The target was the molybdopterin synthase sulfur carrier subunit of a Gemmatimonadota bacterium, or possibly one domain of it: MSLRVQTLLFAAYRDLAGTGSVEVDLRDGATVADLVSALRSRGGGFARLPEQPAVAVNHRYARPDRPLSAGDEVALIPPVAGG

The starting binder was a nanobody, numbered here sequentially along its chain: QVQLQESGGGLVQAGGSLRLSCAASGNIRSFILMGWYRQAPGKEREFVAAIYGDTDTIYADSVKGRFTISRDNAKNTVYLQMNSLKPEDTAVYYCASFLYGYWGQGTQVTVSS

Predicted starting complex, target first:
């Protein structure tokens, strides 16, 4: 089975990718890290996304090894200045 | 903790405008990424708009060009200006913080033909 997740891209990430939102098809069992790799493998501006961006899943910060589920909402979070 | 409270919903004729507000109980600058979602009856919640920092915004394709998200840090408030409303914009609109998982209780927007 496969998963489809919506990924939101902000600021410089949106500018690099040329879009603020993209749906990504992933294998069953894929993680946040796999999603990032799949995005970068799309080529063009996507290939310029960082290898290890901050990622939120369903509005909560997620580690690279977090498994994804169908219907998850993912956002790549640009770096923030200080706290 | 932090509470988000939406206001500004209501009944409006197609082609009309509404402005939604989302007031935060705290310093909204600590919420670098804020957004609006909506849920129509019998449908899944969907993304509408988000603002990163003070001015960096993204929008769902269905609302791009018609809706504008903004923020006023002095008032701890995020806004959604909705223009050229259509019946398919009818939904409960929710304000949300990314990263922290805070949601408002929602405000109803109804667009009549």
């Amino acid at each position: 089975m496969s998963l489809r997740v919506q990924t939101l891209l902000f600021a410089a990430y949106r500018d690099l990718a040329g879009t603020g939102s993209v749906e990504v098809d992933l294998r069953d069992g894929a993680t946040v890290a796999d999603l990032v790799s799949a995005l970068r493998s799309r080529g063009g501006g996507f290939a310029r996304l960082p290898e290890q961006p901050a990622v939120a899943v369903n509005h909560r910060y997620a580690r690279p090894d977090r498994p994804l589920s169908a219907g998850d909402e993912v956002a790549l979070i640009p770096p923030v200045a200080g706290g | 903790q932090v509470q988000l409270q939406e206001s500004g919903g209501g009944l409006v004729q197609a082609g009309g405008s509404l402005r939604l507000s989302c007031a935060a109980s705290g310093n909204i600058r600590s919420f670098i990424l804020m957004g609006w979602y909506r849920q129509a009856p019998g449908k899944e919640r969907e993304f509408v708009a988000a603002i990163y920092g003070d001015t960096d915004t993204i929008y769902a394709d269905s609302v791009k060009g018609r809706f504008t998200i903004s923020r006023d840090n002095a008032k701890n408030t995020v806004y959604l200006q909705m223009n050229s409303l259509k019946p398919e914009d009818t939904a409960v609109y929710y304000c949300a913080s990314f990263l922290y998982g805070y949601w408002g209780q929602g405000t109803q927007v109804t667009v009549s033909s």

The site on the target comprised the strand residues Gln6, Leu8, Leu9, Ala56 and Glu73, the helical Arg14, and the loop residues Phe10, Ala11, Gly20, His59, Arg60, Tyr61, Ile77, Pro78 and Val80. All structures and outcomes were computed, so gains and losses reflect predicted interface quality, not measured affinity. Each design was compared with its parent, the best binder up to that point. The first parent, the starting nanobody, could not be placed on the target with confidence.

Phe98Arg, in the binder's CDR3, gave a predicted loss. Neither the aromatic ring nor the charged side chain yielded a reliable pose, so no contact could account for the difference.

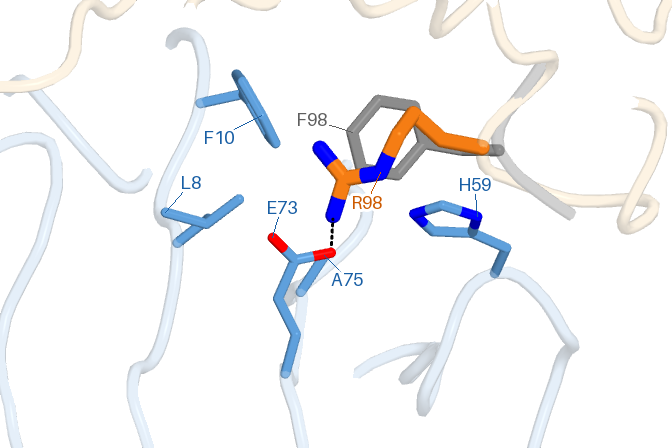
Phe98Arg is shown with target Leu8, Phe10, His59, Glu73 and Ala75, the old side chain in gray, the new in orange and target residues in blue. These views use one predicted model apiece and draw its polar contacts as dashes; a bond that most other predictions lack is treated as absent in the text.

Tyr52Gly, in CDR2, also brought a predicted loss. It removed an entire side chain and made the backbone more flexible, but the placement was too uncertain to say which mattered.

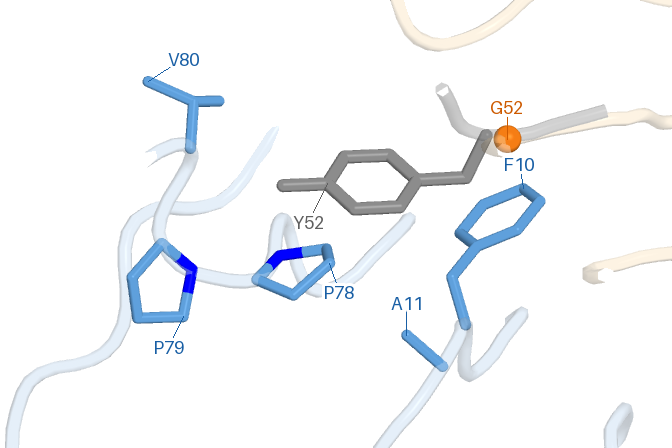
Tyr52Gly is shown with target Phe10, Ala11 and Pro78 to Val80.

In CDR1, Leu33Ser led to a predicted loss. A small hydroxyl-bearing residue replaced a hydrophobic one, and the binding mode remained undefined.

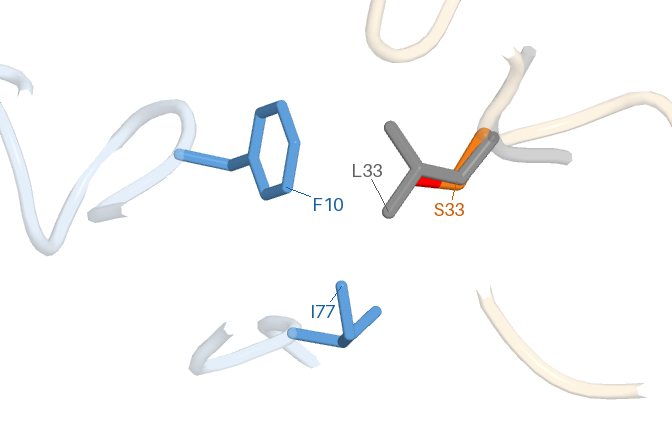
Leu33Ser is shown with target Phe10 and Ile77.

Leu33Val left the prediction essentially unchanged. There was still no dependable pose, although the contrast with serine suggested a preference for hydrocarbon at this position.

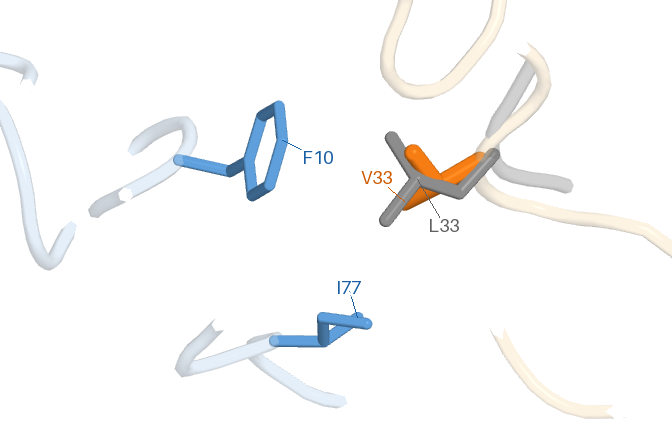
Leu33Val is shown with target Phe10 and Ile77.

Phe98Ile produced a large predicted gain and became the parent. The nanobody now adopted a defined pose, with Ile98 against target His59. Since neither phenylalanine nor arginine had achieved this, the position probably suited a compact, nonpolar side chain.

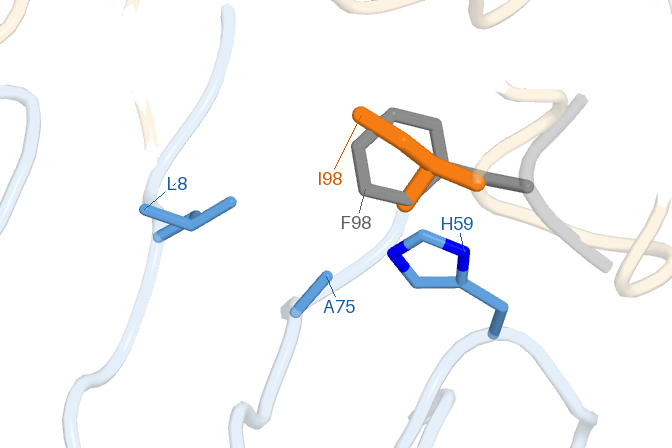
Phe98Ile is shown with target Leu8, His59 and Ala75.

Next door, Ser97Ala resulted in a predicted loss. Ser97 had made a backbone hydrogen bond to target His59, whereas alanine kept no stable contact. The main-chain hydrogen bonds from binder Tyr100 and Gly101 to His59 vanished too. The serine hydroxyl may therefore have supported the loop shape that presented these backbone groups.

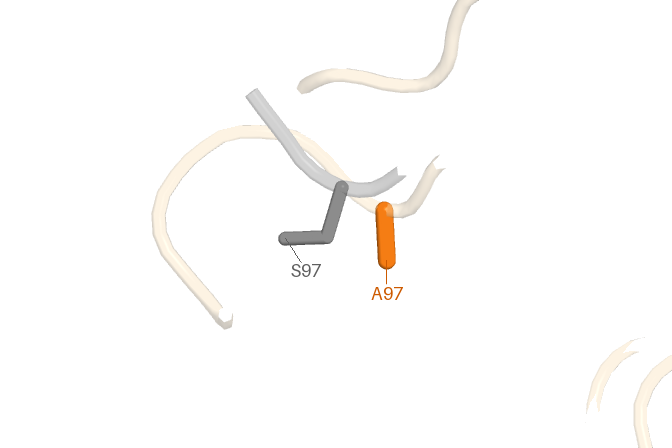
Ser97Ala is shown with no target residue near enough to be drawn.

A predicted loss followed Tyr100Ile. The main-chain hydrogen bond between this position and target His59 survived, so the contacts did not explain the result. A β-branched residue may have been less suited to this part of the loop.

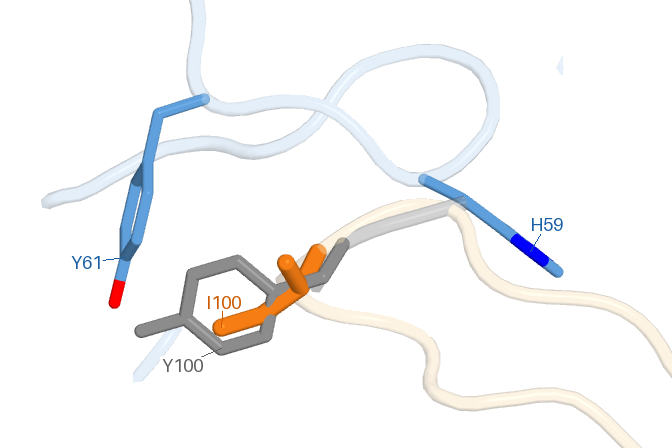
Tyr100Ile is shown with target His59 and Tyr61.

Leu99Thr gave a predicted loss as well. Threonine still touched target Tyr61 and Ile77, as leucine had, and binder Tyr100 even gained a contact with Tyr61. The shorter, more polar side chain presumably covered these hydrophobic partners less effectively.

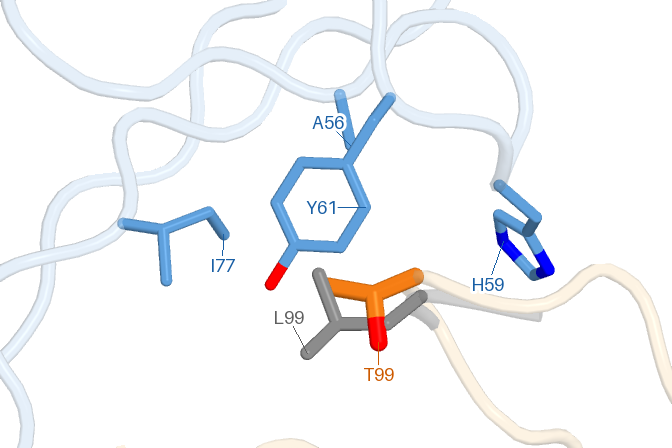
Leu99Thr is shown with target Ala56, His59, Tyr61 and Ile77.

Tyr52Phe and Asp56Val, made together in CDR2, caused a large predicted loss, and the pose became unreliable. In the parent, Tyr52 had rested on target Phe10, Ala11 and Pro78 and hydrogen-bonded to the Pro78 backbone. Asp56 had lain against target Ala11, hydrogen-bonded to its backbone and formed a salt bridge with Arg14. Both substitutions removed polar groups, and this design alone could not apportion the damage.

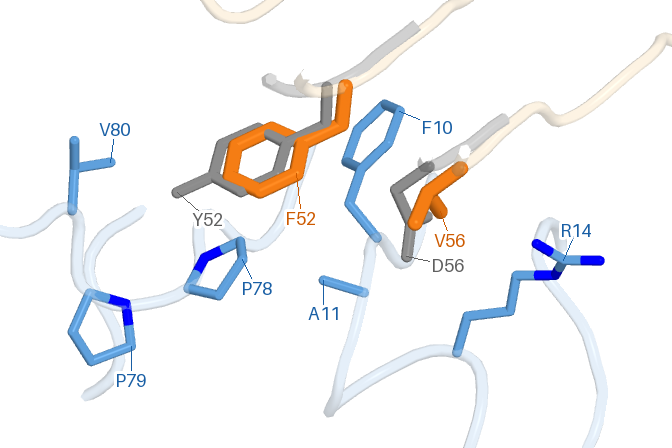
Tyr52Phe and Asp56Val are shown with target Phe10, Ala11, Arg14 and Pro78 to Val80.

Leu33Ile yielded a predicted gain and was carried forward. Leucine had contacted target Phe10; isoleucine also reached Ile77, although the main-chain hydrogen bond from binder Gly101 to target His59 was lost. Given the earlier results with serine and valine, on a different parent, the benefit plausibly came from keeping the hydrophobic bulk while reshaping it.

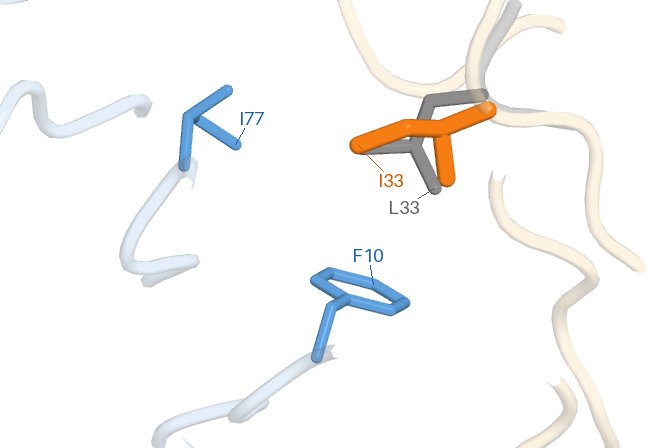
Leu33Ile is shown with target Phe10 and Ile77.

With Ala50Met, in CDR2, came a large predicted loss. The alanine methyl had sat against target Phe10, and methionine left the nanobody without a credible placement. The likely cause was a lack of room for the longer side chain.

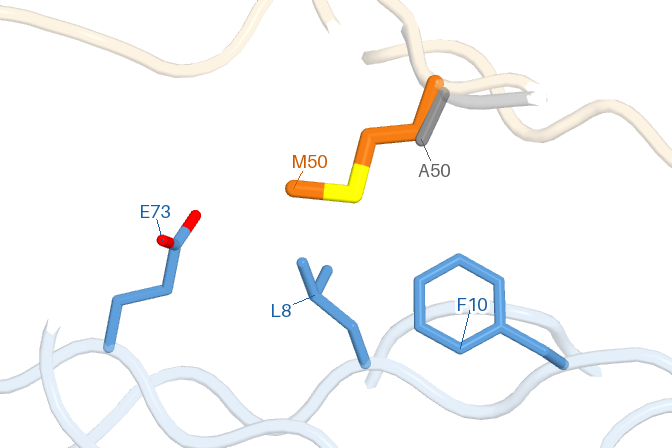
Ala50Met is shown with target Leu8, Phe10 and Glu73.

Ile58Thr in CDR2, combined with Gly101Asn in CDR3, gave a large predicted loss and no settled pose. Ile58 had spanned target Leu8, Phe10, Arg14 and Gly20, while Gly101 had only grazed His59. Threonine may have weakened that broad nonpolar contact, or asparagine may have disturbed a loop conformation that needed glycine.

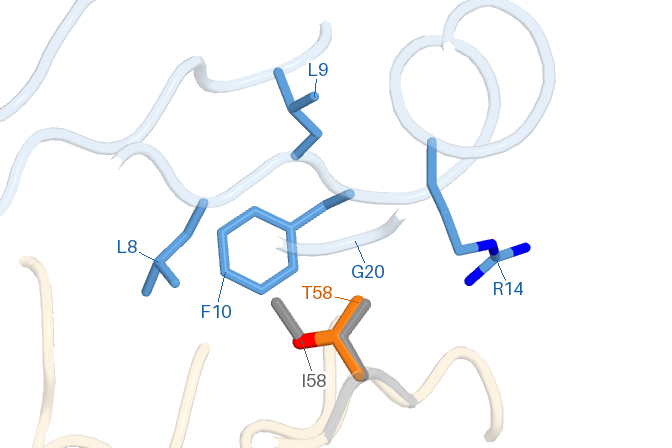
Ile58Thr is shown with target Leu8, Leu9, Phe10, Arg14 and Gly20, with the variant superimposed on the parent's pose.

Pairing Ile32Leu in CDR1 with Tyr52Asn led to a large predicted loss, again with an uncertain placement. Ile32 had touched target Val80. Tyr52 had covered Phe10, Ala11 and Pro78 and, in this parent, hydrogen-bonded to the backbone at Pro78 and Pro79. Asparagine lacked the ring's reach and surface, but the altered branching at position 32 could also have contributed.

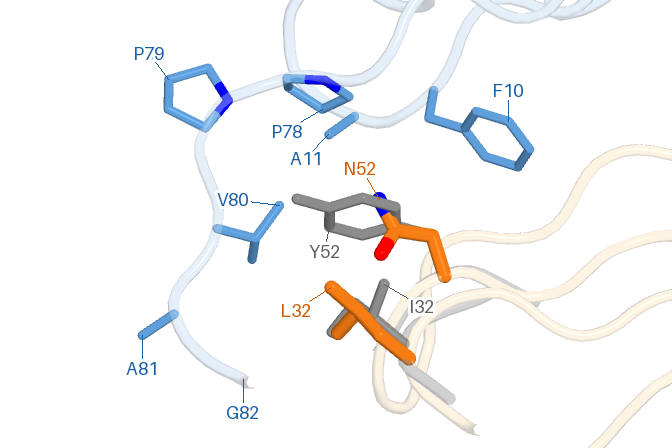
Ile32Leu and Tyr52Asn are shown with target Phe10, Ala11 and Pro78 to Gly82.

Tyr52Gln alone incurred a large predicted loss. Glutamine could still form hydrogen bonds, yet the defined pose disappeared. Together with the glycine and asparagine designs, this suggested that target Phe10, Ala11 and Pro78 called for a broad aromatic face.

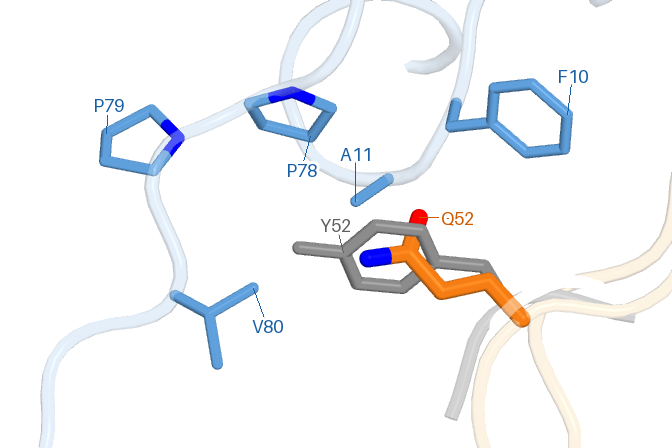
Tyr52Gln is shown with target Phe10, Ala11 and Pro78 to Val80.

Tyr52Phe with Tyr100Arg gave a predicted gain, and both substitutions entered the parent. Phe52 kept the packing on target Phe10, Ala11 and Pro78 without the tyrosine's hydrogen bonds. Arg100 only brushed target His59, and the backbone hydrogen bonds to that residue from binder positions 97 and 100 were lost. These contacts did not explain the gain, and neither substitution could be credited alone. The hydroxyl at position 52 was dispensable here, however, which pointed to Asp56Val as the likelier cause of the earlier paired loss.

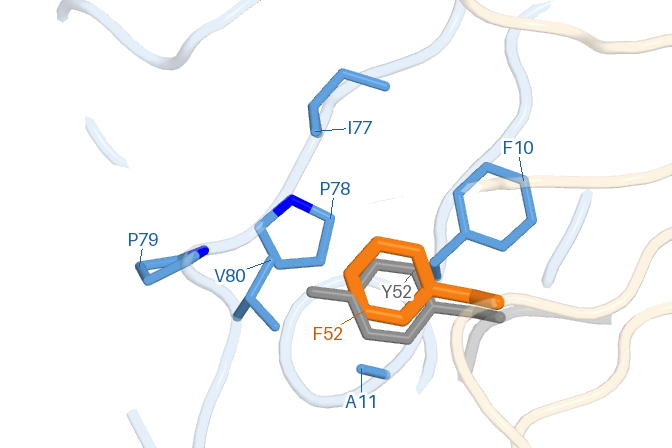
Tyr52Phe is shown with target Phe10, Ala11 and Ile77 to Val80.

Ala50Gly with Ile58Val produced a large predicted loss, although the nanobody retained a pose. Gly50 scarcely reached target Phe10, and Val58 kept Phe10 and Gly20 but lost Leu8 and Arg14. Each substitution removed just one carbon, but together they appeared to leave this patch underfilled.

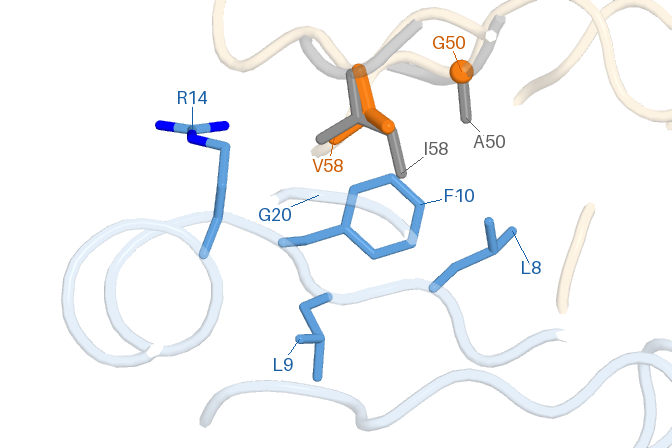
Ala50Gly and Ile58Val are shown with target Leu8, Leu9, Phe10, Arg14 and Gly20.

Ser97Gly with Leu99Tyr brought a large predicted loss, and the binding mode was no longer clear. Ser97 had by then made only marginal contact with target His59, while Leu99 lay against Tyr61 and Ile77. Glycine may have loosened CDR3, or tyrosine may have been too bulky for the space that leucine filled.

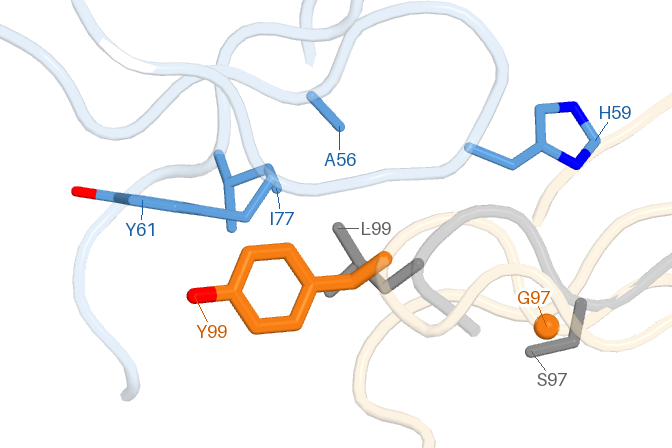
Ser97Gly and Leu99Tyr are shown with target Ala56, His59, Tyr61 and Ile77.

The best design overall carried Leu33Ile, Tyr52Phe, Phe98Ile and Tyr100Arg. It represented a large predicted gain over the start, and its interface was modelled with moderate confidence. Its sequence was: QVQLQESGGGLVQAGGSLRLSCAASGNIRSFIIMGWYRQAPGKEREFVAAIFGDTDTIYADSVKGRFTISRDNAKNTVYLQMNSLKPEDTAVYYCASILRGYWGQGTQVTVSS

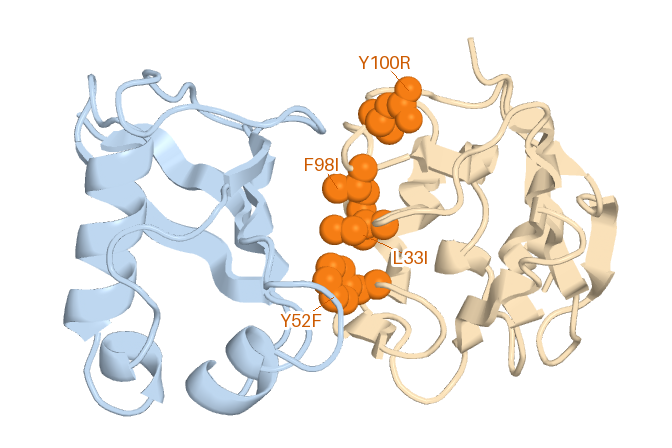
The final complex is shown with the target in pale blue, the binder in pale orange and the side chains that differ from the start as orange spheres.

The predictions favored a close-fitting hydrophobic surface around target Phe10, supplied by binder Ile33, Ala50, Phe52 and Ile58. Isoleucine did best at position 33, although its contact with target Ile77 did not persist in the final model. Position 50 suited a methyl group, position 52 an aromatic ring, and position 58 a side chain long enough to reach target Leu8 and Arg14. Beside this patch, the acidic Asp56 paired with target Arg14, which also took a hydrogen bond from the binder's Thr57 backbone.

In CDR3, the predictions favored the aliphatic Ile98 against target His59 and Leu99 against Tyr61 and Ile77, with serine retained at position 97. Arginine was acceptable at position 100 in the company of Phe52. Framework residues, never varied, completed the interface: Tyr37 hydrogen-bonded to target His59 and Glu73, Phe47 lay on Leu8, and Trp103 lay on His59.

The single substitutions argued against serine at position 33, methionine at 50, glycine or glutamine at 52, alanine at 97, phenylalanine or arginine at 98, threonine at 99 and isoleucine at 100. Less directly, the paired substitutions cautioned against removing the charge at 56 or shortening the side chains at 50 and 58. In these models, well-fitted nonpolar side chains appeared to matter more than keeping every hydrogen bond.